# Substitutions in a nanobody designed against a Rotaria NAD(+) ADP-ribosyltransferase

The binder covered a surface of a Rotaria NAD(+) ADP-ribosyltransferase formed by strands, an adjoining helix and nearby loops, where aromatic side chains lay among acidic and basic ones. All structures and changes in binding described here were computed, and none was measured.

Target sequence (possibly a single domain): MLGNVHVYCENNHVFDCMLNQTNVENNNNKFYLMQLLKGNDCKKYYVWLRWGRVGYNEQNNLEHFGCDLDEAKRFFCQKFSDKTKNDFYYRHTFTKYPGKYDYVQLDYNPSNECTFQDGLLS

Starting nanobody: QVQLVESGGGLVQPGGRLRLSCAASGFDMYYYDMQWYRQSPGTERELVAAIQEFDNETDYGDSVKGRFTISRDNAKTTVYLEMNSLKPEDTATYYCSARRYYRPYWGRGTQVTVSS

Computed backbone of the complex, before any changes:
Amino acid sequence: MLGNVHVYCENNHVFDCMLNQTNVENNNNKFYLMQLLKGNDCKKYYVWLRWGRVGYNEQNNLEHFGCDLDEAKRFFCQKFSDKTKNDFYYRHTFTKYPGKYDYVQLDYNPSNECTFQDGLLS
Amino acid sequence: QVQLVESGGGLVQPGGRLRLSCAASGFDMYYYDMQWYRQSPGTERELVAAIQEFDNETDYGDSVKGRFTISRDNAKTTVYLEMNSLKPEDTATYYCSARRYYRPYWGRGTQVTVSS
Repeated sequence: MLGNVHVYCENNHVFDCMLNQTNVENNNNKFYLMQLLKGNDCKKYYVWLRWGRVGYNEQNNLEHFGCDLDEAKRFFCQKFSDKTKNDFYYRHTFTKYPGKYDYVQLDYNPSNECTFQDGLLS
Repeated sequence: QVQLVESGGGLVQPGGRLRLSCAASGFDMYYYDMQWYRQSPGTERELVAAIQEFDNETDYGDSVKGRFTISRDNAKTTVYLEMNSLKPEDTATYYCSARRYYRPYWGRGTQVTVSS
């Protein structure tokens, strides 16, 4: 499995999000977790996906992007948009759409898990 | 070699029904968002229907919502578009698309003509 990686952080955006969809009328209780990961000692990028129904075995998939950070970010942001109809960078003003996943905003410490600054400083 | 081959198009009367198929090969369709697009002469290609990987969430263009249904069979590596209550404005070339990364694969298309 993947070892010696961390969640990618850039300009106080932690590329780690939890999406859920709960609809009691349809007995729908499912989740979709996404992380953009970077090698600790290298410029290798991945997107880690985990999904399933609450109370059932989850599934996962690791997407590899080699050294292509731009493609990894595009993939992550595209998946966020596909699942929610929201832009990842504007998730602080998130809008829930019918039939789409909701975003779990756990804003305890926005940069709490971002111990590595991976983005370029300007 | 990735291939997407559409079939099931044809001439149909208004109010009629068609079922399009898209046979996929050269990749594991389980990991891909699958989509149908259409294009009429002189127009831009527009999204008709999409079905996401894994959870099979669907989305539809406003003009076809309630009339068309997208589905997939990963075991047969095939995507379907059930088209009901067809209208002359549904006349177009219909394309199958597969997307996992930002650059999708495209099929050659199949013609649907809705005419008396």

Residues are numbered sequentially along each chain rather than by an antibody scheme. Each trial modified the binder's incumbent, the best design up to that point, and was compared with it.

## Trial 1: Arg99Leu, Tyr101Gln, Tyr102Asp

These CDR3 substitutions weakened the modelled interaction. They removed Arg99's salt bridge to target Asp82 and the rings that had rested against target Phe65, Phe75 and Glu71. The variant could not be placed reliably, leaving its contacts unknown.

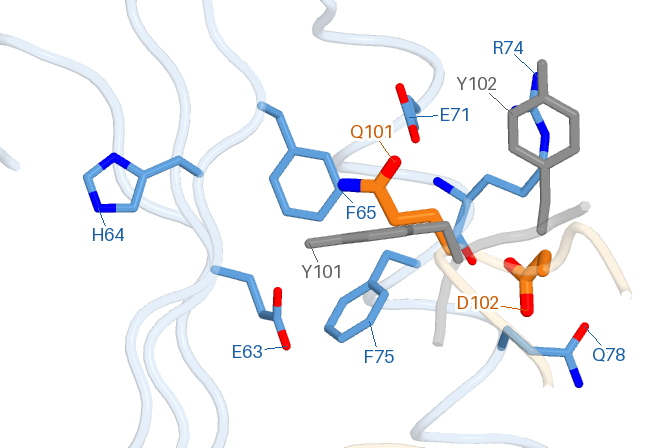
Tyr101Gln and Tyr102Asp overlaid on the earlier pose near target Phe65, Glu71 and Phe75, with old side chains gray, new ones orange and target residues blue. Only one of the repeated predictions is pictured each time, with dashes for its possible hydrogen bonds; the text goes by what most predictions agree on, which may be fewer bonds.

## Trial 2: Tyr30Arg, Tyr31Gln, Phe54Ser

Replacing these three aromatics was predicted to be damaging. In CDR1, Tyr30 had hydrogen-bonded to target Gln59 and Tyr31 had touched target Asn61, while Phe54 in CDR2 had covered target Trp51 and Asn61. Lost packing was a plausible cause, although the new pose was uncertain.

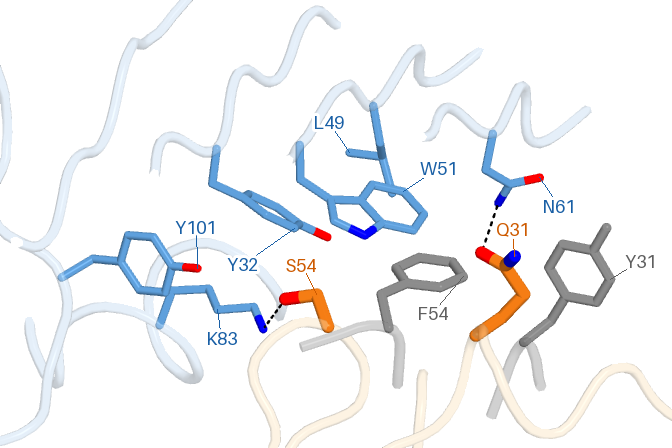
Phe54Ser and Tyr31Gln near target Trp51 and Asn61.

## Trial 3: Phe54Thr, Arg100Ala, Tyr102Leu

The modelled interaction was weaker with this set, and no dependable pose emerged. Threonine offered less surface than Phe54 for target Trp51, and alanine could not reproduce Arg100's salt bridge to target Glu63. The starting design remained the incumbent.

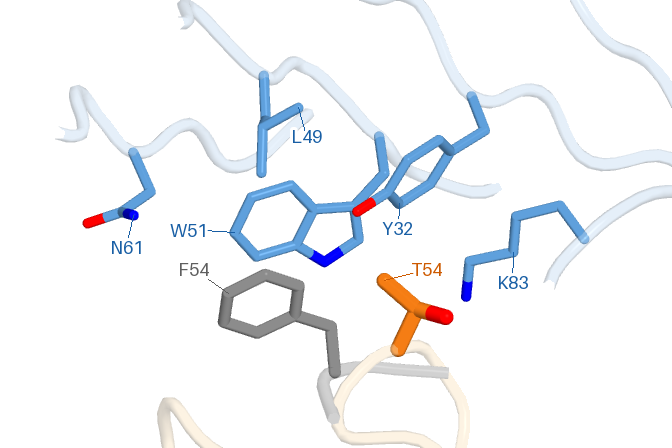
Phe54Thr overlaid on the earlier pose near target Leu49, Trp51 and Asn61.

## Trial 4: Tyr102Ser

Tyr102Ser was predicted to be advantageous and was carried forward. The tyrosine had simply leaned on target Glu71, whereas serine hydrogen-bonded to it through both backbone and side chain and also bonded to target Arg74. A small polar residue apparently suited this charged part of the helix, even though binder Asp55 lost its hydrogen bond to target Tyr101.

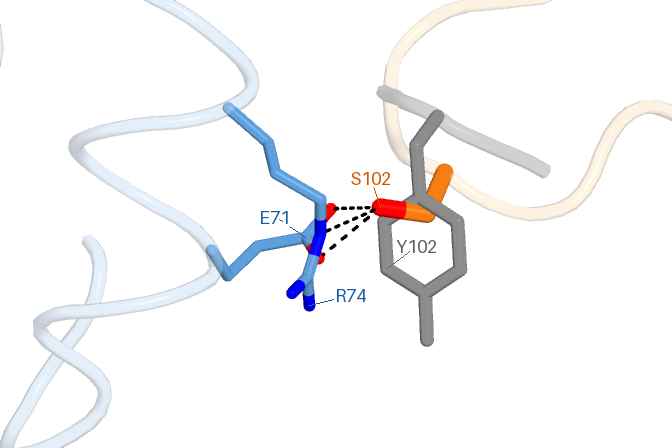
Tyr102Ser beside target Glu71 and Arg74.

## Trial 5: Gln52Glu, Glu53Ala, Tyr101Arg

Together these substitutions made the modelled interaction much stronger, producing a new incumbent. In CDR2, Gln52 had hydrogen-bonded to target Lys83 and the backbone of target Asp82. Glu52 formed salt bridges to target Lys79 and Lys83, despite the like charge of Asp82, taking over the Lys79 pairing that Ala53 gave up.

Arg101 turned the tyrosine's hydrogen bond with target Glu63 into a salt bridge, bonded to the backbone of target His64 and lay against target Phe65 and Glu71. Both loops appeared better matched in charge, but their contributions were not separated.

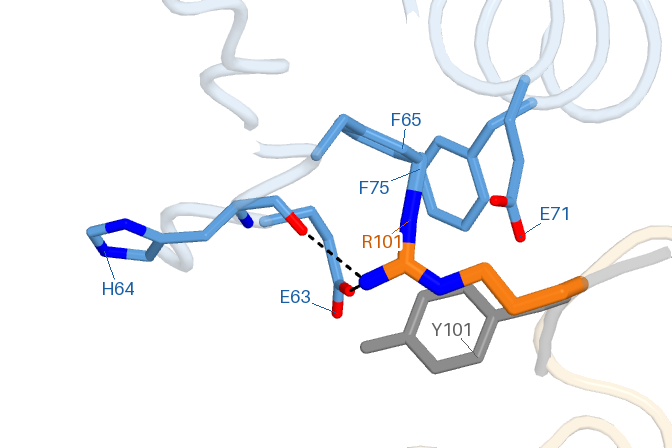
Tyr101Arg among target Glu63, His64, Phe65 and Glu71.

## Trial 6: Asn56Gly, Glu57Asp, Pro104Ile

This combination strengthened the modelled interaction and became the incumbent. Glu57 had reached target Lys30 and Tyr101, whereas the shorter Asp57 paired with target Lys83. Binder Asp55 gained packing on target Tyr32, while binder Asp33 and Ser102 lost their bonds to target Lys79 and Arg74, respectively. Positions 56 and 104 made no lasting contact before or after, so the contacts did not clearly explain the gain.

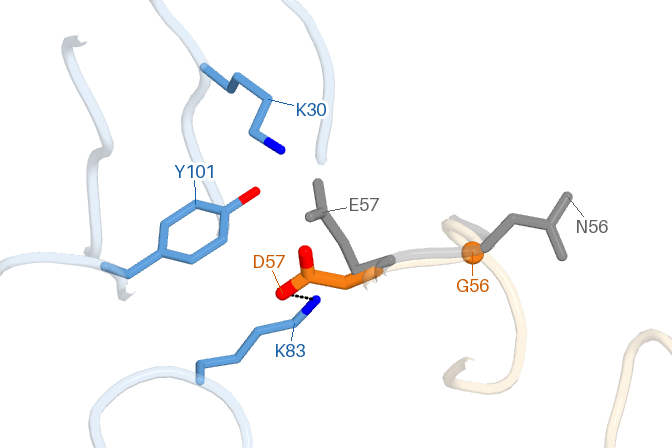
Glu57Asp and Asn56Gly with target Lys30, Lys83 and Tyr101.

## Trial 7: Arg101Tyr

Restoring tyrosine alone was predicted to be damaging, so Arg101 stayed. The ring packed on target Phe65 and Phe75, but offered target Glu63 only a hydrogen bond and missed the target His64 backbone. Bonds regained by binder Asp33 and Ser102 did not compensate, suggesting that this acidic site favored a long, positive side chain.

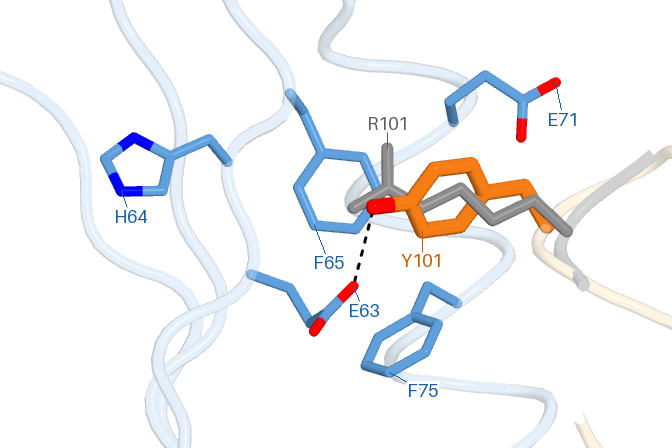
Arg101Tyr near target Glu63, Phe65 and Phe75.

## Trial 8: Ala53Val, Arg99Phe, Arg100Ile

With these hydrophobic substitutions the modelled interaction became much weaker, and the binder's placement was unresolved. Ala53 had only grazed target Lys79, so the likelier cause was removal of the two arginines that paired with target Asp82 and Glu63.

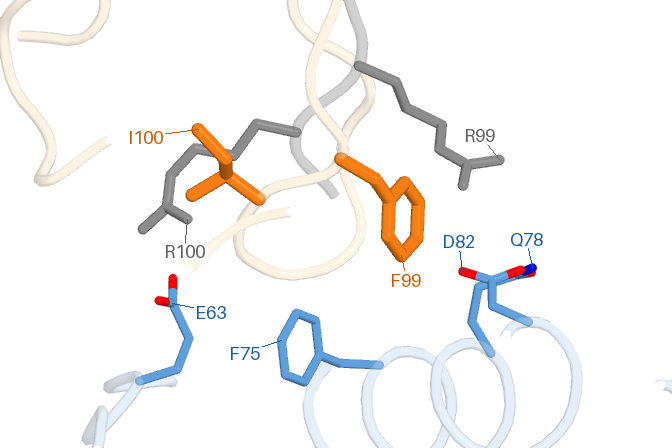
Arg99Phe and Arg100Ile near target Glu63 and Asp82.

## Trial 9: Glu52His, Arg100Tyr, Arg101Trp

Introducing these three rings was predicted to be severely damaging. His52 kept a hydrogen bond to target Lys83 but formed no salt bridges. Tyr100 and Trp101 likewise hydrogen-bonded to target Glu63 in place of the arginines' ionic pairs. The tryptophan's broad packing, including on target Phe65 and Phe75, seemed a poor exchange for charge complementarity.

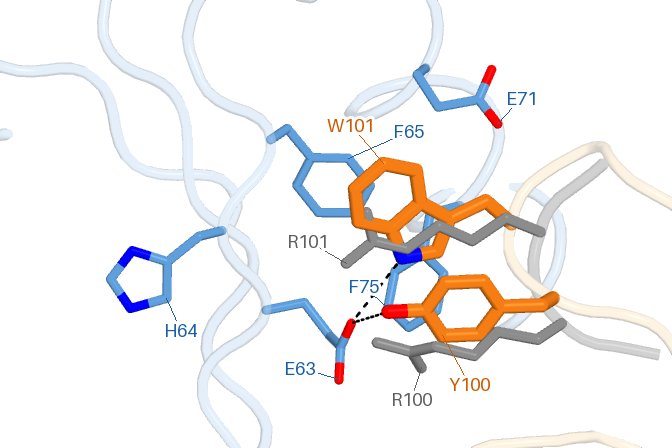
Arg101Trp and Arg100Tyr near target Glu63, Phe65 and Phe75.

## Trial 10: Glu52Asp

Glu52Asp greatly weakened the modelled interaction. Aspartate kept the salt bridge to target Lys83 and remained near target Asp82, but lost the bridge to target Lys79 and the packing on Lys83. Binder Phe54 also lost contact with target Leu49. Since charge was unchanged, glutamate's extra methylene was probably needed to reach both lysines.

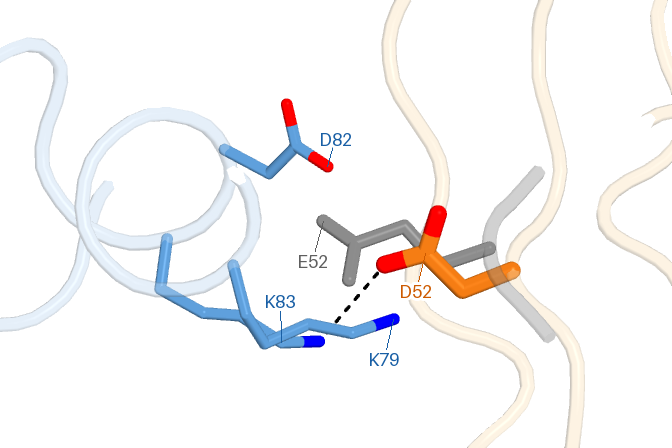
Glu52Asp beside target Lys79, Asp82 and Lys83.

## Trial 11: Tyr30Phe, Arg99Glu, Arg101Phe

The modelled interaction weakened under these substitutions. Phe30 settled against target Trp51, which the tyrosine had only brushed. However, Glu99 lost the pairing with target Asp82, and Phe101 packed on target Phe65 and Phe75 without bonding to target Glu63. The lost salt bridges probably outweighed the added packing.

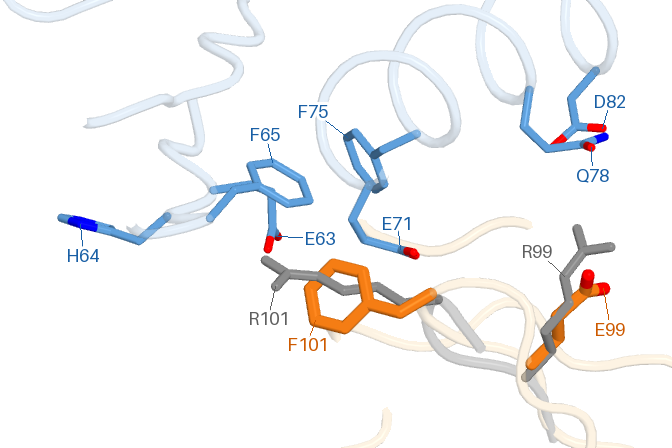
Arg101Phe and Arg99Glu near target Glu63, Phe75 and Asp82.

## Trial 12: Glu52Ser, Gly56Asn, Ile104Asp

This set was predicted to be damaging. Short, neutral Ser52 scarcely reached target Lys79 and Lys83, and binder Arg99 lost its bridge to target Asp82. Binder Asp33 picked up Lys79, perhaps cushioning the loss. Positions 56 and 104 still made no stable contact.

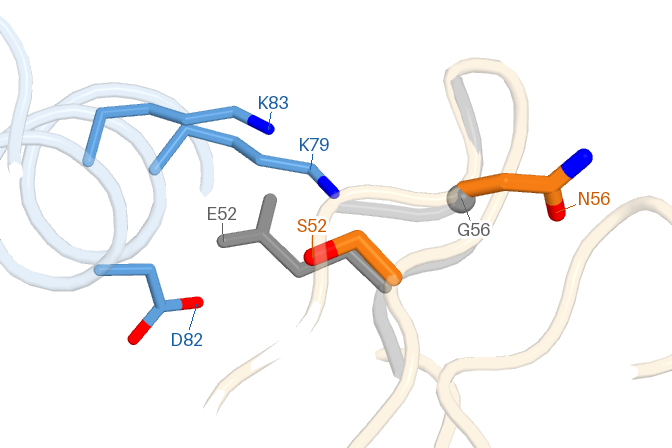
Glu52Ser and Gly56Asn with target Lys79, Asp82 and Lys83.

## Trial 13: Tyr31Ala, Glu52Phe, Arg101Phe

A much weaker modelled interaction followed these substitutions, with no trustworthy pose. Tyr31 had been peripheral, whereas the phenylalanines removed the charges that paired with target Lys79, Lys83 and Glu63, which was the more plausible explanation.

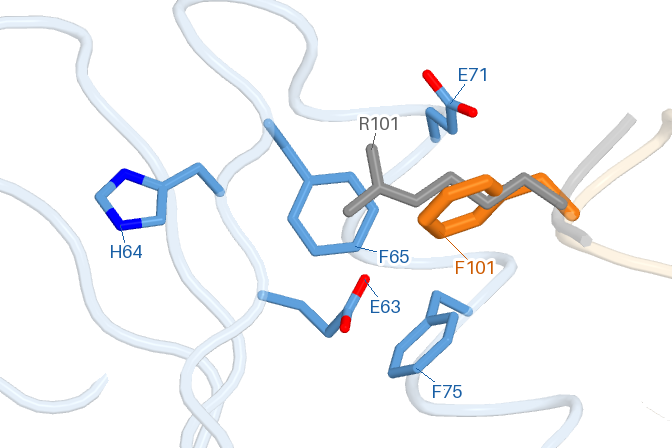
Arg101Phe overlaid on the earlier pose near target Glu63, Phe65 and Phe75.

## Trial 14: Tyr31Arg, Phe54Trp, Asp55Trp

These substitutions were predicted to be highly damaging. Arg31 found no steady partner, and Trp54 kept target Trp51 and Asn61 but lost target Leu49 and Glu63. Trp55 spread across target Lys30, Tyr32, Trp51 and Tyr101, forfeiting the salt bridge to target Lys83. Binder Glu52 also stopped packing on Lys83, suggesting that the bulk had disturbed the fit of CDR2.

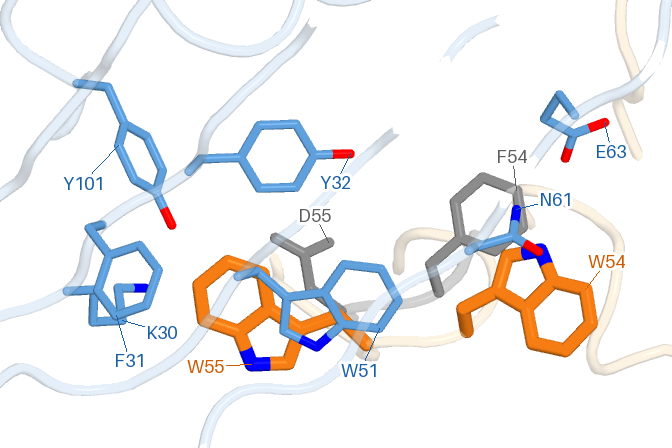
Asp55Trp and Phe54Trp near target Tyr32, Trp51 and Asn61.

## Trial 15: Asp28Glu, Ala53Ser, Arg101Tyr

Here the modelled interaction became far weaker. Tyr101 again gave up the salt bridge to target Glu63, and binder Asp55 lost its packing on target Tyr32. Ser53 gained a hydrogen bond to target Lys79, while position 28 stayed out of contact. The contacts did not readily explain why the loss exceeded that from Arg101Tyr alone.

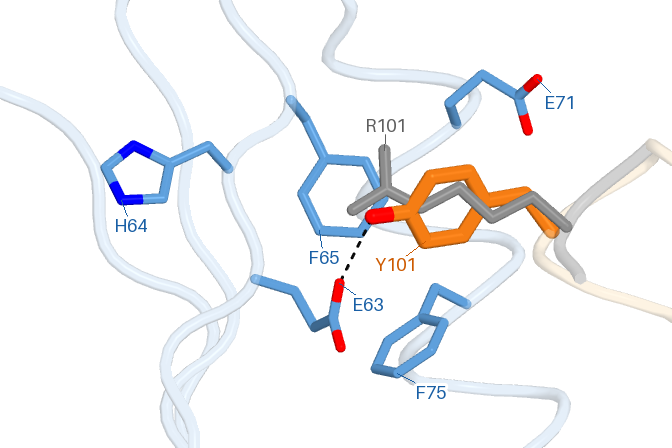
Arg101Tyr near target Glu63, His64, Phe65 and Phe75.

## Trial 16: Glu52Gly, Phe54Tyr, Arg99Trp

The combination was predicted to be strongly damaging. Tyr54 retained most of the phenylalanine's packing and added hydrogen bonds to target Asn61 and Glu63. Neither Gly52 nor Trp99 held a contact, and losing their predecessors' salt bridges to the helix probably masked any benefit from the hydroxyl.

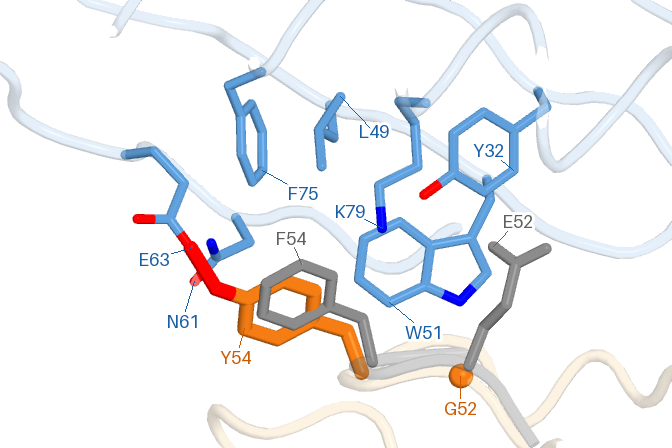
Phe54Tyr and Glu52Gly near target Trp51, Asn61, Glu63 and Lys79.

## The final design and the target's preferences

The best design came from trial 6 and carried Gln52Glu, Glu53Ala, Asn56Gly, Glu57Asp, Tyr101Arg, Tyr102Ser and Pro104Ile. Its interface was modelled with confidence, and its predicted interaction was much stronger than that of the starting design.

Final nanobody: QVQLVESGGGLVQPGGRLRLSCAASGFDMYYYDMQWYRQSPGTERELVAAIEAFDGDTDYGDSVKGRFTISRDNAKTTVYLEMNSLKPEDTATYYCSARRRSRIYWGRGTQVTVSS

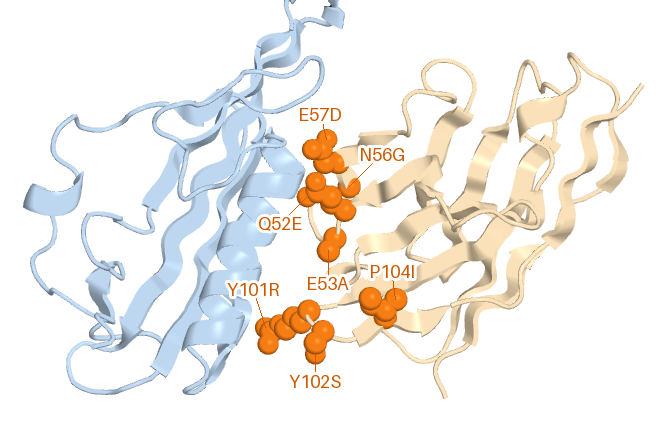
The final complex, with the target pale blue, the binder pale orange and side chains that differ from the start shown as orange spheres.

The predictions favored an acidic CDR2 facing the target's lysines. Glu52 reached both target Lys79 and Lys83, Asp55 and Asp57 also paired with Lys83, and the unvaried Asp59 paired with target Lys100. Among these acids, Phe54 supplied a ring for target Leu49, Trp51 and Asn61.

In CDR3 the predictions favored arginines, with Arg99 facing target Asp82 and Arg100 and Arg101 facing target Glu63, followed by a small polar Ser102. Evidence was most direct at positions 52, 101 and 102, which were varied singly. The changes to avoid, according to the model, were shortening or neutralizing Glu52, trading the arginines for aromatic or aliphatic residues and, less certainly, shrinking Phe54 or crowding positions 54 and 55 with tryptophans.